Client: How does a nanobody grip a site where nonpolar side chains lie among charged ones and exposed backbone? The target is the penicillinase repressor from Bacillota.

Target sequence: MNDHIALADSEWRLMQIVWEKAPCTFRQICDAACPAYGWTKHAVISYLKRMEAKGAIRAEDAKPVRLYVPLLDRGEAVREETEDVLARVYNGNVLLMMQSAARAKELTDAELDALERLLREGRRRDE

Starting nanobody: QVQLQESGGGLVQPGGSLRLSCAASGTIFSRLFLGWYRQAPGKERELVASINPGGSTAYAESVEGRFTISRDNVKNTLYLQMNSLKPEDTAMYYCRDFLSRSWGQGTQVTVSS

Folding the sequences together gives this model.
Amino acid sequence: MNDHIALADSEWRLMQIVWEKAPCTFRQICDAACPAYGWTKHAVISYLKRMEAKGAIRAEDAKPVRLYVPLLDRGEAVREETEDVLARVYNGNVLLMMQSAARAKELTDAELDALERLLREGRRRDE
Amino acid sequence: QVQLQESGGGLVQPGGSLRLSCAASGTIFSRLFLGWYRQAPGKERELVASINPGGSTAYAESVEGRFTISRDNVKNTLYLQMNSLKPEDTAMYYCRDFLSRSWGQGTQVTVSS
Repeated sequence: MNDHIALADSEWRLMQIVWEKAPCTFRQICDAACPAYGWTKHAVISYLKRMEAKGAIRAEDAKPVRLYVPLLDRGEAVREETEDVLARVYNGNVLLMMQSAARAKELTDAELDALERLLREGRRRDE
Repeated sequence: QVQLQESGGGLVQPGGSLRLSCAASGTIFSRLFLGWYRQAPGKERELVASINPGGSTAYAESVEGRFTISRDNVKNTLYLQMNSLKPEDTAMYYCRDFLSRSWGQGTQVTVSS
């Protein structure tokens, strides 16, 4: 049983569209992806075929068109990718990863309050 | 594993309304990609409406503006509100879980004067 599916950068971009729009047609996917990323229809077809082969999505025949649905749960896929990046890029150093993310994006006051509460809850459980 | 059970079909006059329900069990309902299909006599099943976990919906052109798909994640139930019914809406209506590929047994809707 192997639950891990490794997605290429282009496939991650398409997965976001599929998660948001599924069940969706090739045209709906391409209308979002092609102008956003400068891709041709042939490139999108190729990426979708690779994603199907990996088991990340499935095409279902429905009259009058073919529909794509995701086979990967979004939360699980994001969690697995986050764990991989933490191991490879940050050598398991969670503090370094959080510092890098905080420097890369300004957090709102609401986001900061939420993170502070989460961290406090973790410390209290150690009692 | 996934079990789907439709209800709410019946005989109605043109212009009338019906509400179909589909109860789901055997899975985490809030994660499902769901749809309603219909099959008229002598025709293939066709997609009528769909809804995803994020609440995004889509409709066949022939029913848009008349039918509304919705879900109740507390009751684990998918709905199809059908208004302004026409004779061409006569069909067996099926609930579909796209991930498991499961079908319900169907509920008959007949629109006749």

Consultant: It has to cover the nonpolar surface while giving partners to any polar groups it buries. All structures here are computed, and every binding outcome is inferred from them rather than measured. Numbering is sequential along each chain, not an antibody scheme. Each step mutates the template, meaning the best nanobody so far, and is compared with it.

Client: What do F33Y in CDR1 and F98T in CDR3 do?

Consultant: Together they are predicted to weaken binding greatly. The binder's Phe33 rests on target Ala22 and Pro70, while its Phe98 covers target Pro23, Glu60, Leu67 and Val69. The variant has no reliable pose. Threonine may leave that patch uncovered, but the two effects aren't separated.

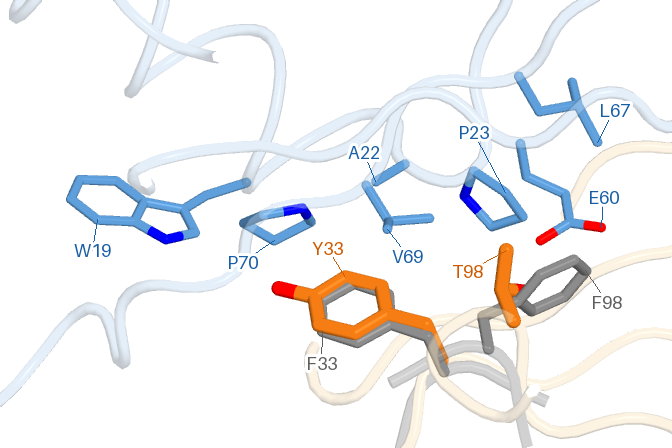
F33Y and F98T near target Ala22, Pro23, Val69 and Pro70, with old side chains gray, new ones orange and target residues blue. Dashes in these pictures mark polar contacts in a single prediction; the text counts only contacts that most of the models share.

Client: What about S50A in CDR2?

Consultant: It is predicted to be deleterious. The binder's Ser50 lies against target Pro23, and with alanine the docking becomes uncertain. The hydroxyl may matter, though it shows no hydrogen bond to the target.

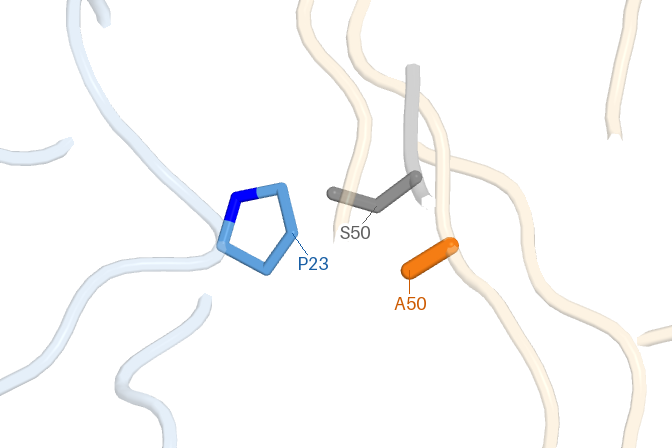
S50A beside target Pro23.

Client: And S50D with F98L?

Consultant: The pair is predicted to destabilize the complex severely, leaving no dependable pose. Aspartate would put a charge against the target's nonpolar Pro23, and leucine offers less surface than the ring it replaces. Either could contribute.

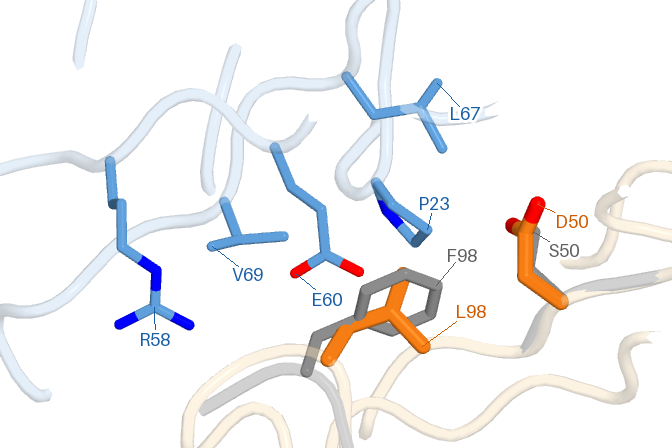
S50D and F98L, overlaid on the template's pose, near target Pro23, Leu67 and Val69.

Client: What does F33A do alone?

Consultant: It is predicted to weaken binding sharply. The nanobody can't be placed with confidence, plausibly because a methyl group cannot span target Ala22 and Pro70 as the ring does.

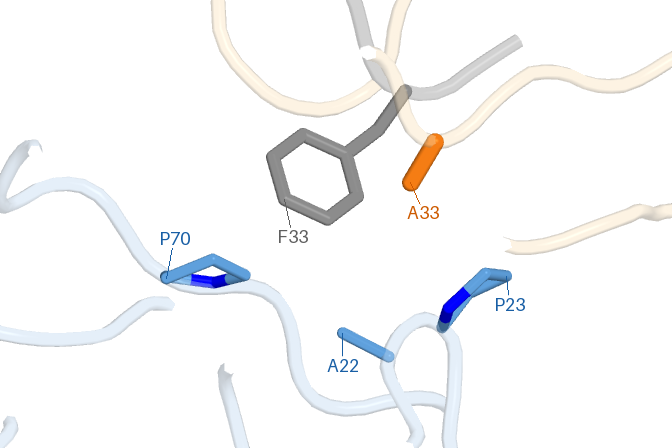
F33A near target Ala22, Pro23 and Pro70.

Client: Suppose F33W comes with S56K and R101W?

Consultant: That is predicted to be highly deleterious. In the template, Ser56 of CDR2 grazes target Glu20, and Arg101 of CDR3 leans on target Arg58. Three bulkier side chains may crowd the interface, but without a trustworthy pose that is conjecture.

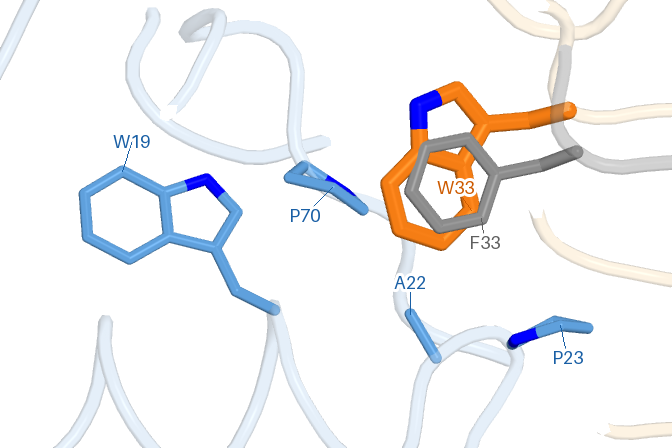
F33W near target Trp19, Ala22 and Pro70.

Client: How do N52M and F98I fare?

Consultant: They are predicted to destabilize the complex greatly, and no clear pose emerges. The binder's Asn52, in CDR2, hydrogen-bonds to the backbone of target Glu20 and Ala22. Methionine lacks that amide, while isoleucine replaces a flat ring with a branched chain, so both are suspects.

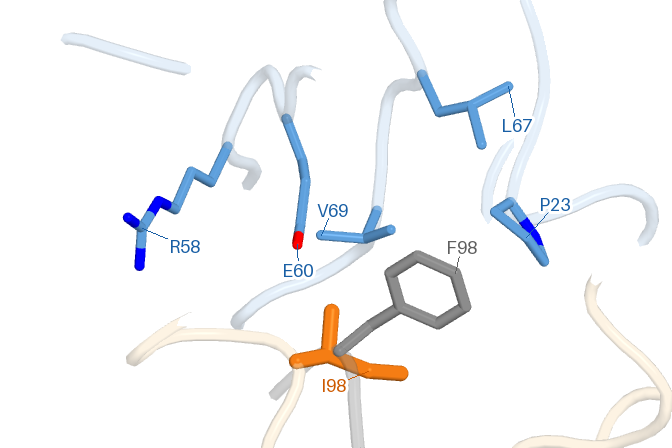
F98I near target Pro23, Glu60, Leu67 and Val69.

Client: What about S50A, S56A and F98V?

Consultant: This set is predicted to weaken binding substantially. It strips two hydroxyls and a ring, leaving the docking unresolved. S50A alone costs less, so the other mutations probably add to the loss.

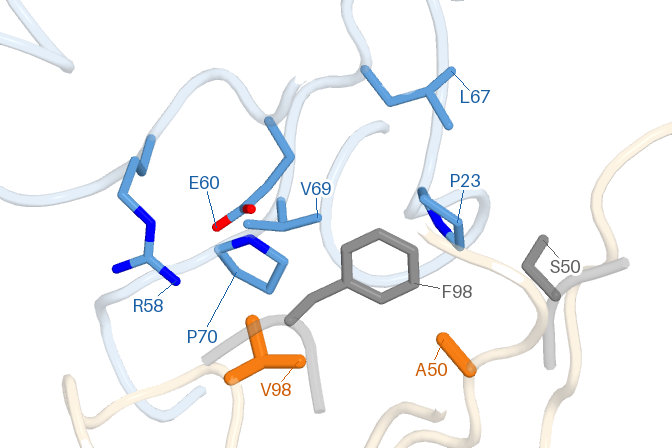
S50A and F98V near target Pro23, Leu67 and Val69.

Client: And F98I with R101M?

Consultant: The combination is predicted to be strongly deleterious, with no credible pose. Methionine removes a positive charge next to target Arg58, but any relief seems outweighed, perhaps by the missing ring.

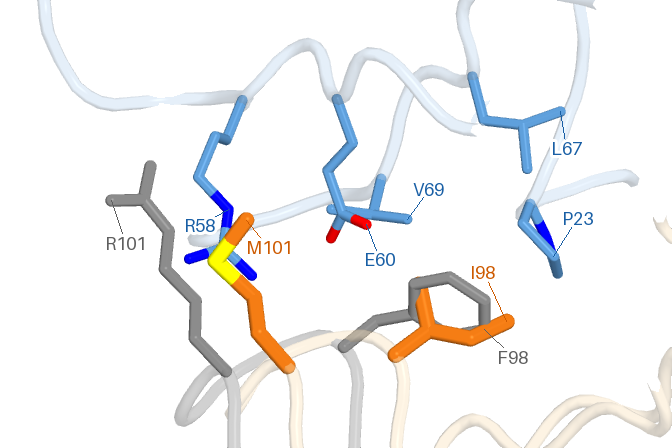
F98I and R101M near target Arg58, Leu67 and Val69.

Client: What follows from F33W, L99T and R101S?

Consultant: They are predicted to destabilize the complex markedly. The binder's Leu99, in CDR3, hydrogen-bonds to target Arg58 through its backbone, which threonine could in principle do too. The pose is uncertain, and although both variants carrying Trp33 fare poorly, neither isolates it.

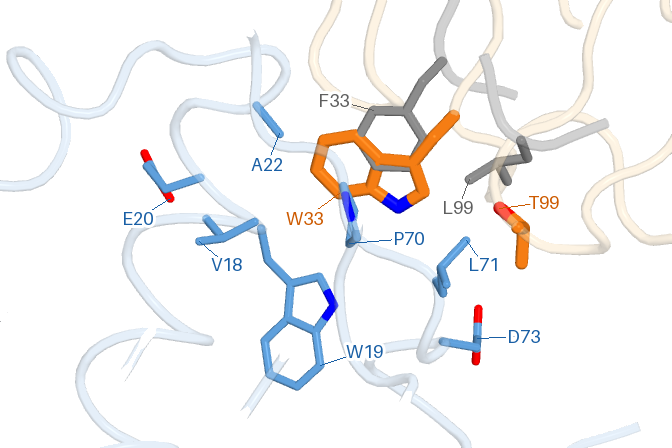
F33W and L99T near target Trp19, Ala22, Pro70 and Leu71.

Client: What about F98L by itself?

Consultant: It is predicted to weaken binding greatly, and the nanobody loses its well-defined placement. Leucine is still hydrophobic, so the target patch around Pro23, Leu67 and Val69 appears to need the size and flat shape of phenylalanine.

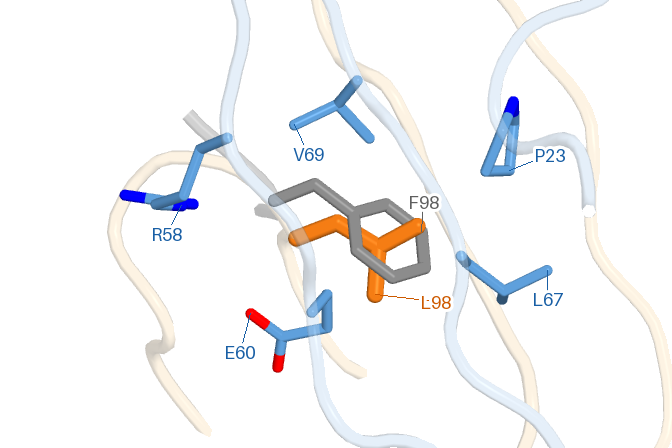
F98L near target Pro23, Glu60, Leu67 and Val69.

Client: And R101Q?

Consultant: This mutation is predicted to strengthen binding. The binder's Arg101 holds a positive charge close to the target's positive Arg58. Glutamine keeps the packing without the charge, which probably relieves repulsion. Gln101 joins the template.

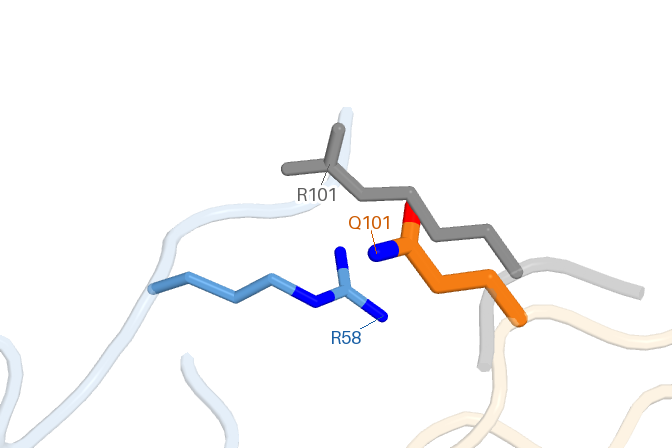
R101Q beside target Arg58.

Client: What do F33L and N52L do on that template?

Consultant: They are predicted to be severely deleterious, giving no reliable pose. One removes the ring on target Ala22 and Pro70, the other the amide that holds the target's backbone. Their shares can't be separated here.

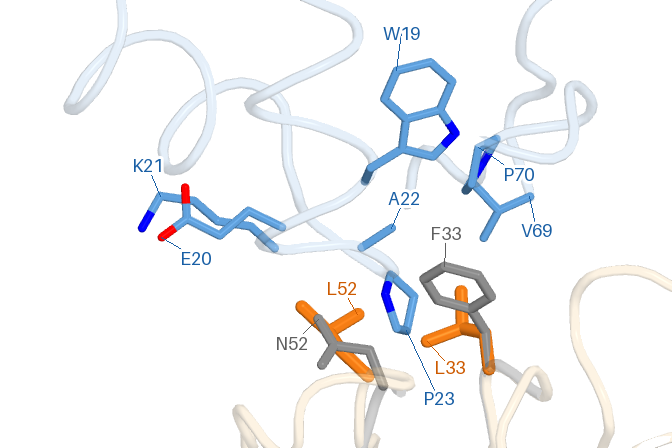
F33L and N52L, overlaid on the template's pose, near target Glu20, Ala22 and Pro70.

Client: How about S50N?

Consultant: It is predicted to destabilize the complex. Asparagine touches target Pro23 just as serine does, so the contacts don't explain the loss. Taken with S50A, it suggests a preference for a side chain both small and polar.

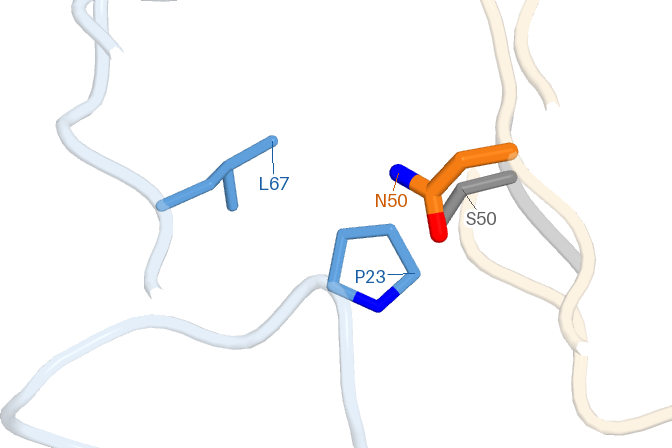
S50N near target Pro23 and Leu67.

Client: What happens with R31K in CDR1 and A58N in CDR2?

Consultant: This step is predicted to be beneficial. The binder's Arg31 only brushes target Asp73, whereas Lys31 forms a salt bridge with it. The binder's Ala58 has no lasting contact, but the longer, polar Asn58 hydrogen-bonds to target Gln28. Either could supply the gain, and both enter the template.

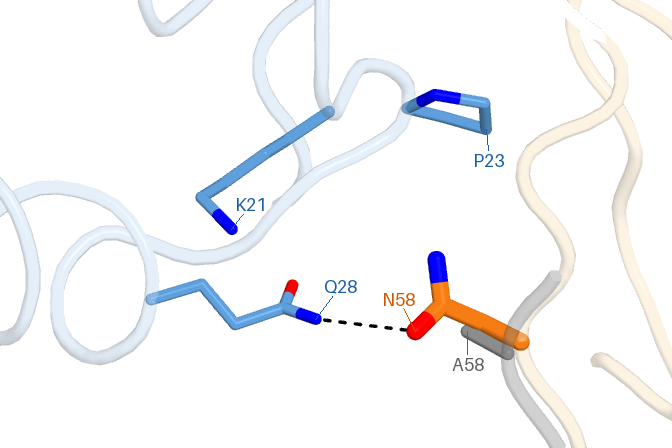
A58N near target Lys21, Pro23 and Gln28.

Client: And K31G with Q101D?

Consultant: Together they are predicted to weaken binding sharply. Glycine gives up the salt bridge to target Asp73. Aspartate might be expected to attract target Arg58, yet it makes no persistent contact, perhaps being too short. New packing of binder Leu99 on target Leu71 doesn't compensate.

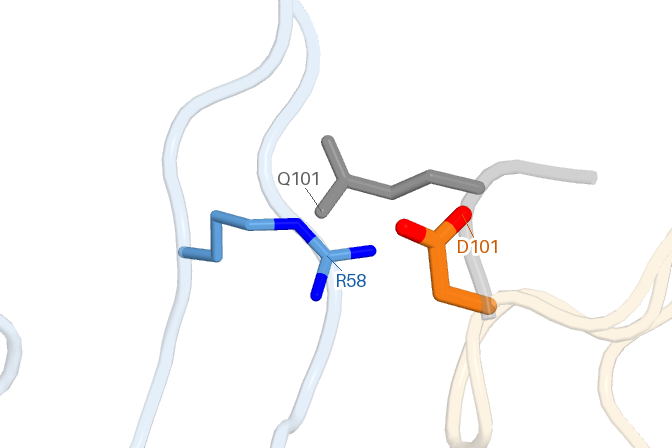
Q101D with target Arg58.

Client: What does R96T in CDR3 do?

Consultant: It is predicted to be deleterious. The binder's Arg96 forms a salt bridge with Glu60 on a target strand. Short, neutral threonine loses that contact, which likely explains the cost.

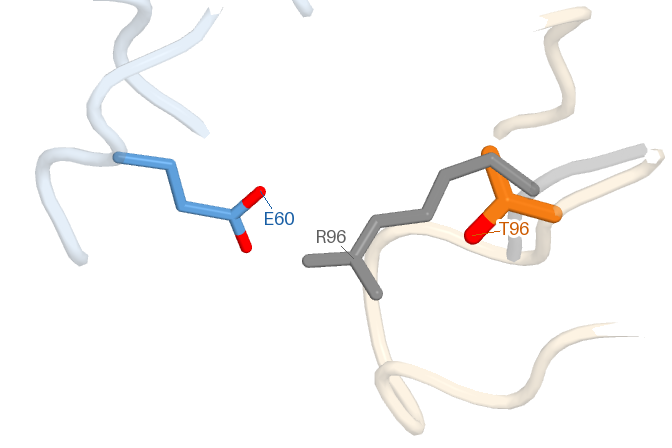
R96T with target Glu60.

Client: What about N52L alone?

Consultant: It is predicted to destabilize the complex greatly, leaving the pose in doubt. Leucine is close to asparagine in size, but its side chain cannot hydrogen-bond to the backbone of target Glu20 and Ala22. That points to those bonds as an anchor.

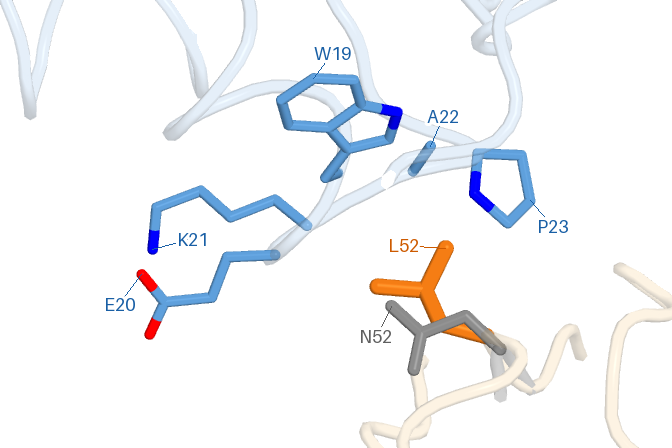
N52L, overlaid on the template's pose, near target Glu20, Lys21 and Ala22.

Client: How do L32S, F33Y and S56T fare together?

Consultant: They are predicted to stabilize the complex, and all three pass into the template. The binder's Thr56 hydrogen-bonds to the backbone of target Glu20, a residue serine hardly reaches. Its Tyr33 keeps the packing on target Ala22 and Pro70, and its CDR1 position 32 has no steady contact before or after. The new bond is a plausible cause, though not isolated. Since tyrosine is tolerated here, F98T looks the likelier culprit in the first step.

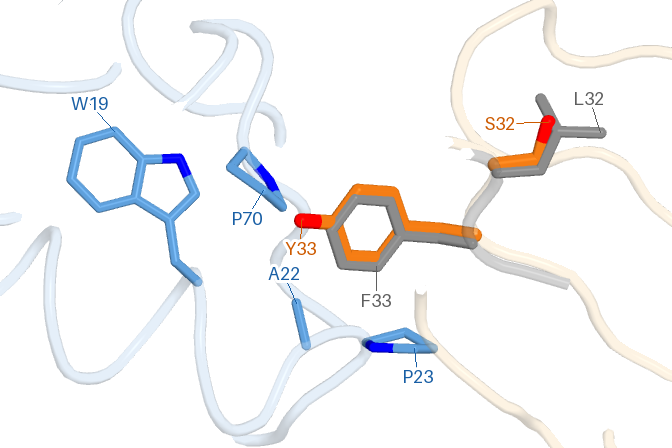
L32S and F33Y with target Trp19, Ala22 and Pro70.

Client: And K31R?

Consultant: This reversal is predicted to weaken binding. Lysine packs against target Asp73 and forms a salt bridge, while arginine scarcely meets it. Elsewhere, binder Leu99 loses its backbone bond to target Arg58, and binder Arg96 comes close to that same positive residue. Charge alone seems insufficient at position 31.

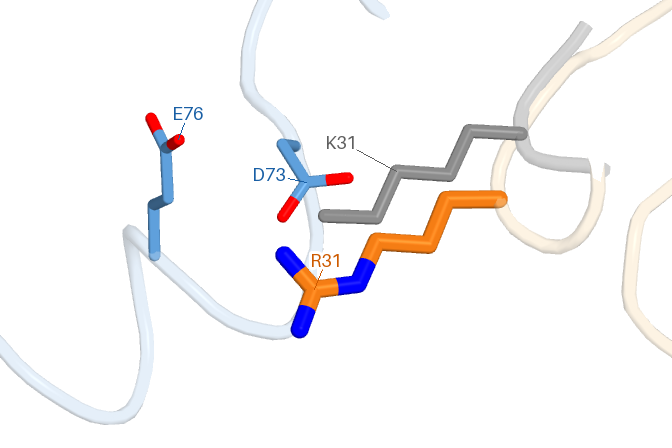
K31R near target Asp73 and Glu76.

Client: Which design comes out best overall?

Consultant: The template carrying R31K, L32S, F33Y, S56T, A58N and R101Q. Together these are predicted to strengthen binding greatly over the start, with a confidently modelled interface.

Final sequence: QVQLQESGGGLVQPGGSLRLSCAASGTIFSKSYLGWYRQAPGKERELVASINPGGTTNYAESVEGRFTISRDNVKNTLYLQMNSLKPEDTAMYYCRDFLSQSWGQGTQVTVSS

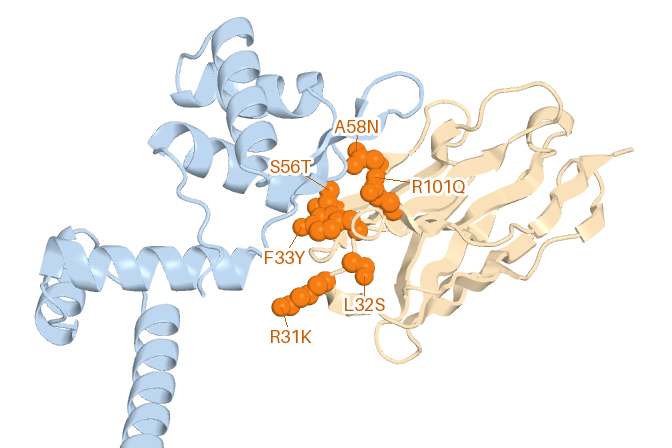
The whole final complex, with the target pale blue, the binder pale orange and the side chains that differ from the start as orange spheres.

Client: So what does this target want from a binder?

Consultant: The predictions favor two aromatic rings on the binder: Phe98 over target Pro23, Leu67 and Val69, and phenylalanine or tyrosine at 33 against target Ala22 and Pro70. In CDR2 they favor compact polar residues, with Ser50 against target Pro23 and Asn52 bonding to the target's backbone. The binder's Thr56 and Asn58 add hydrogen bonds, though neither is tested alone.

Around that core, they favor matched charges: binder Lys31 with target Asp73, and binder Arg96 with target Glu60. The final model also pairs framework Glu44 with target Lys63. Beside target Arg58, they favor the binder's neutral Gln101 and an intact backbone bond from its Leu99.

They disfavor trading either ring for an aliphatic side chain, making position 52 hydrophobic, replacing Ser50, breaking the salt bridges at 31 or 96, and placing arginine at 31 or 101.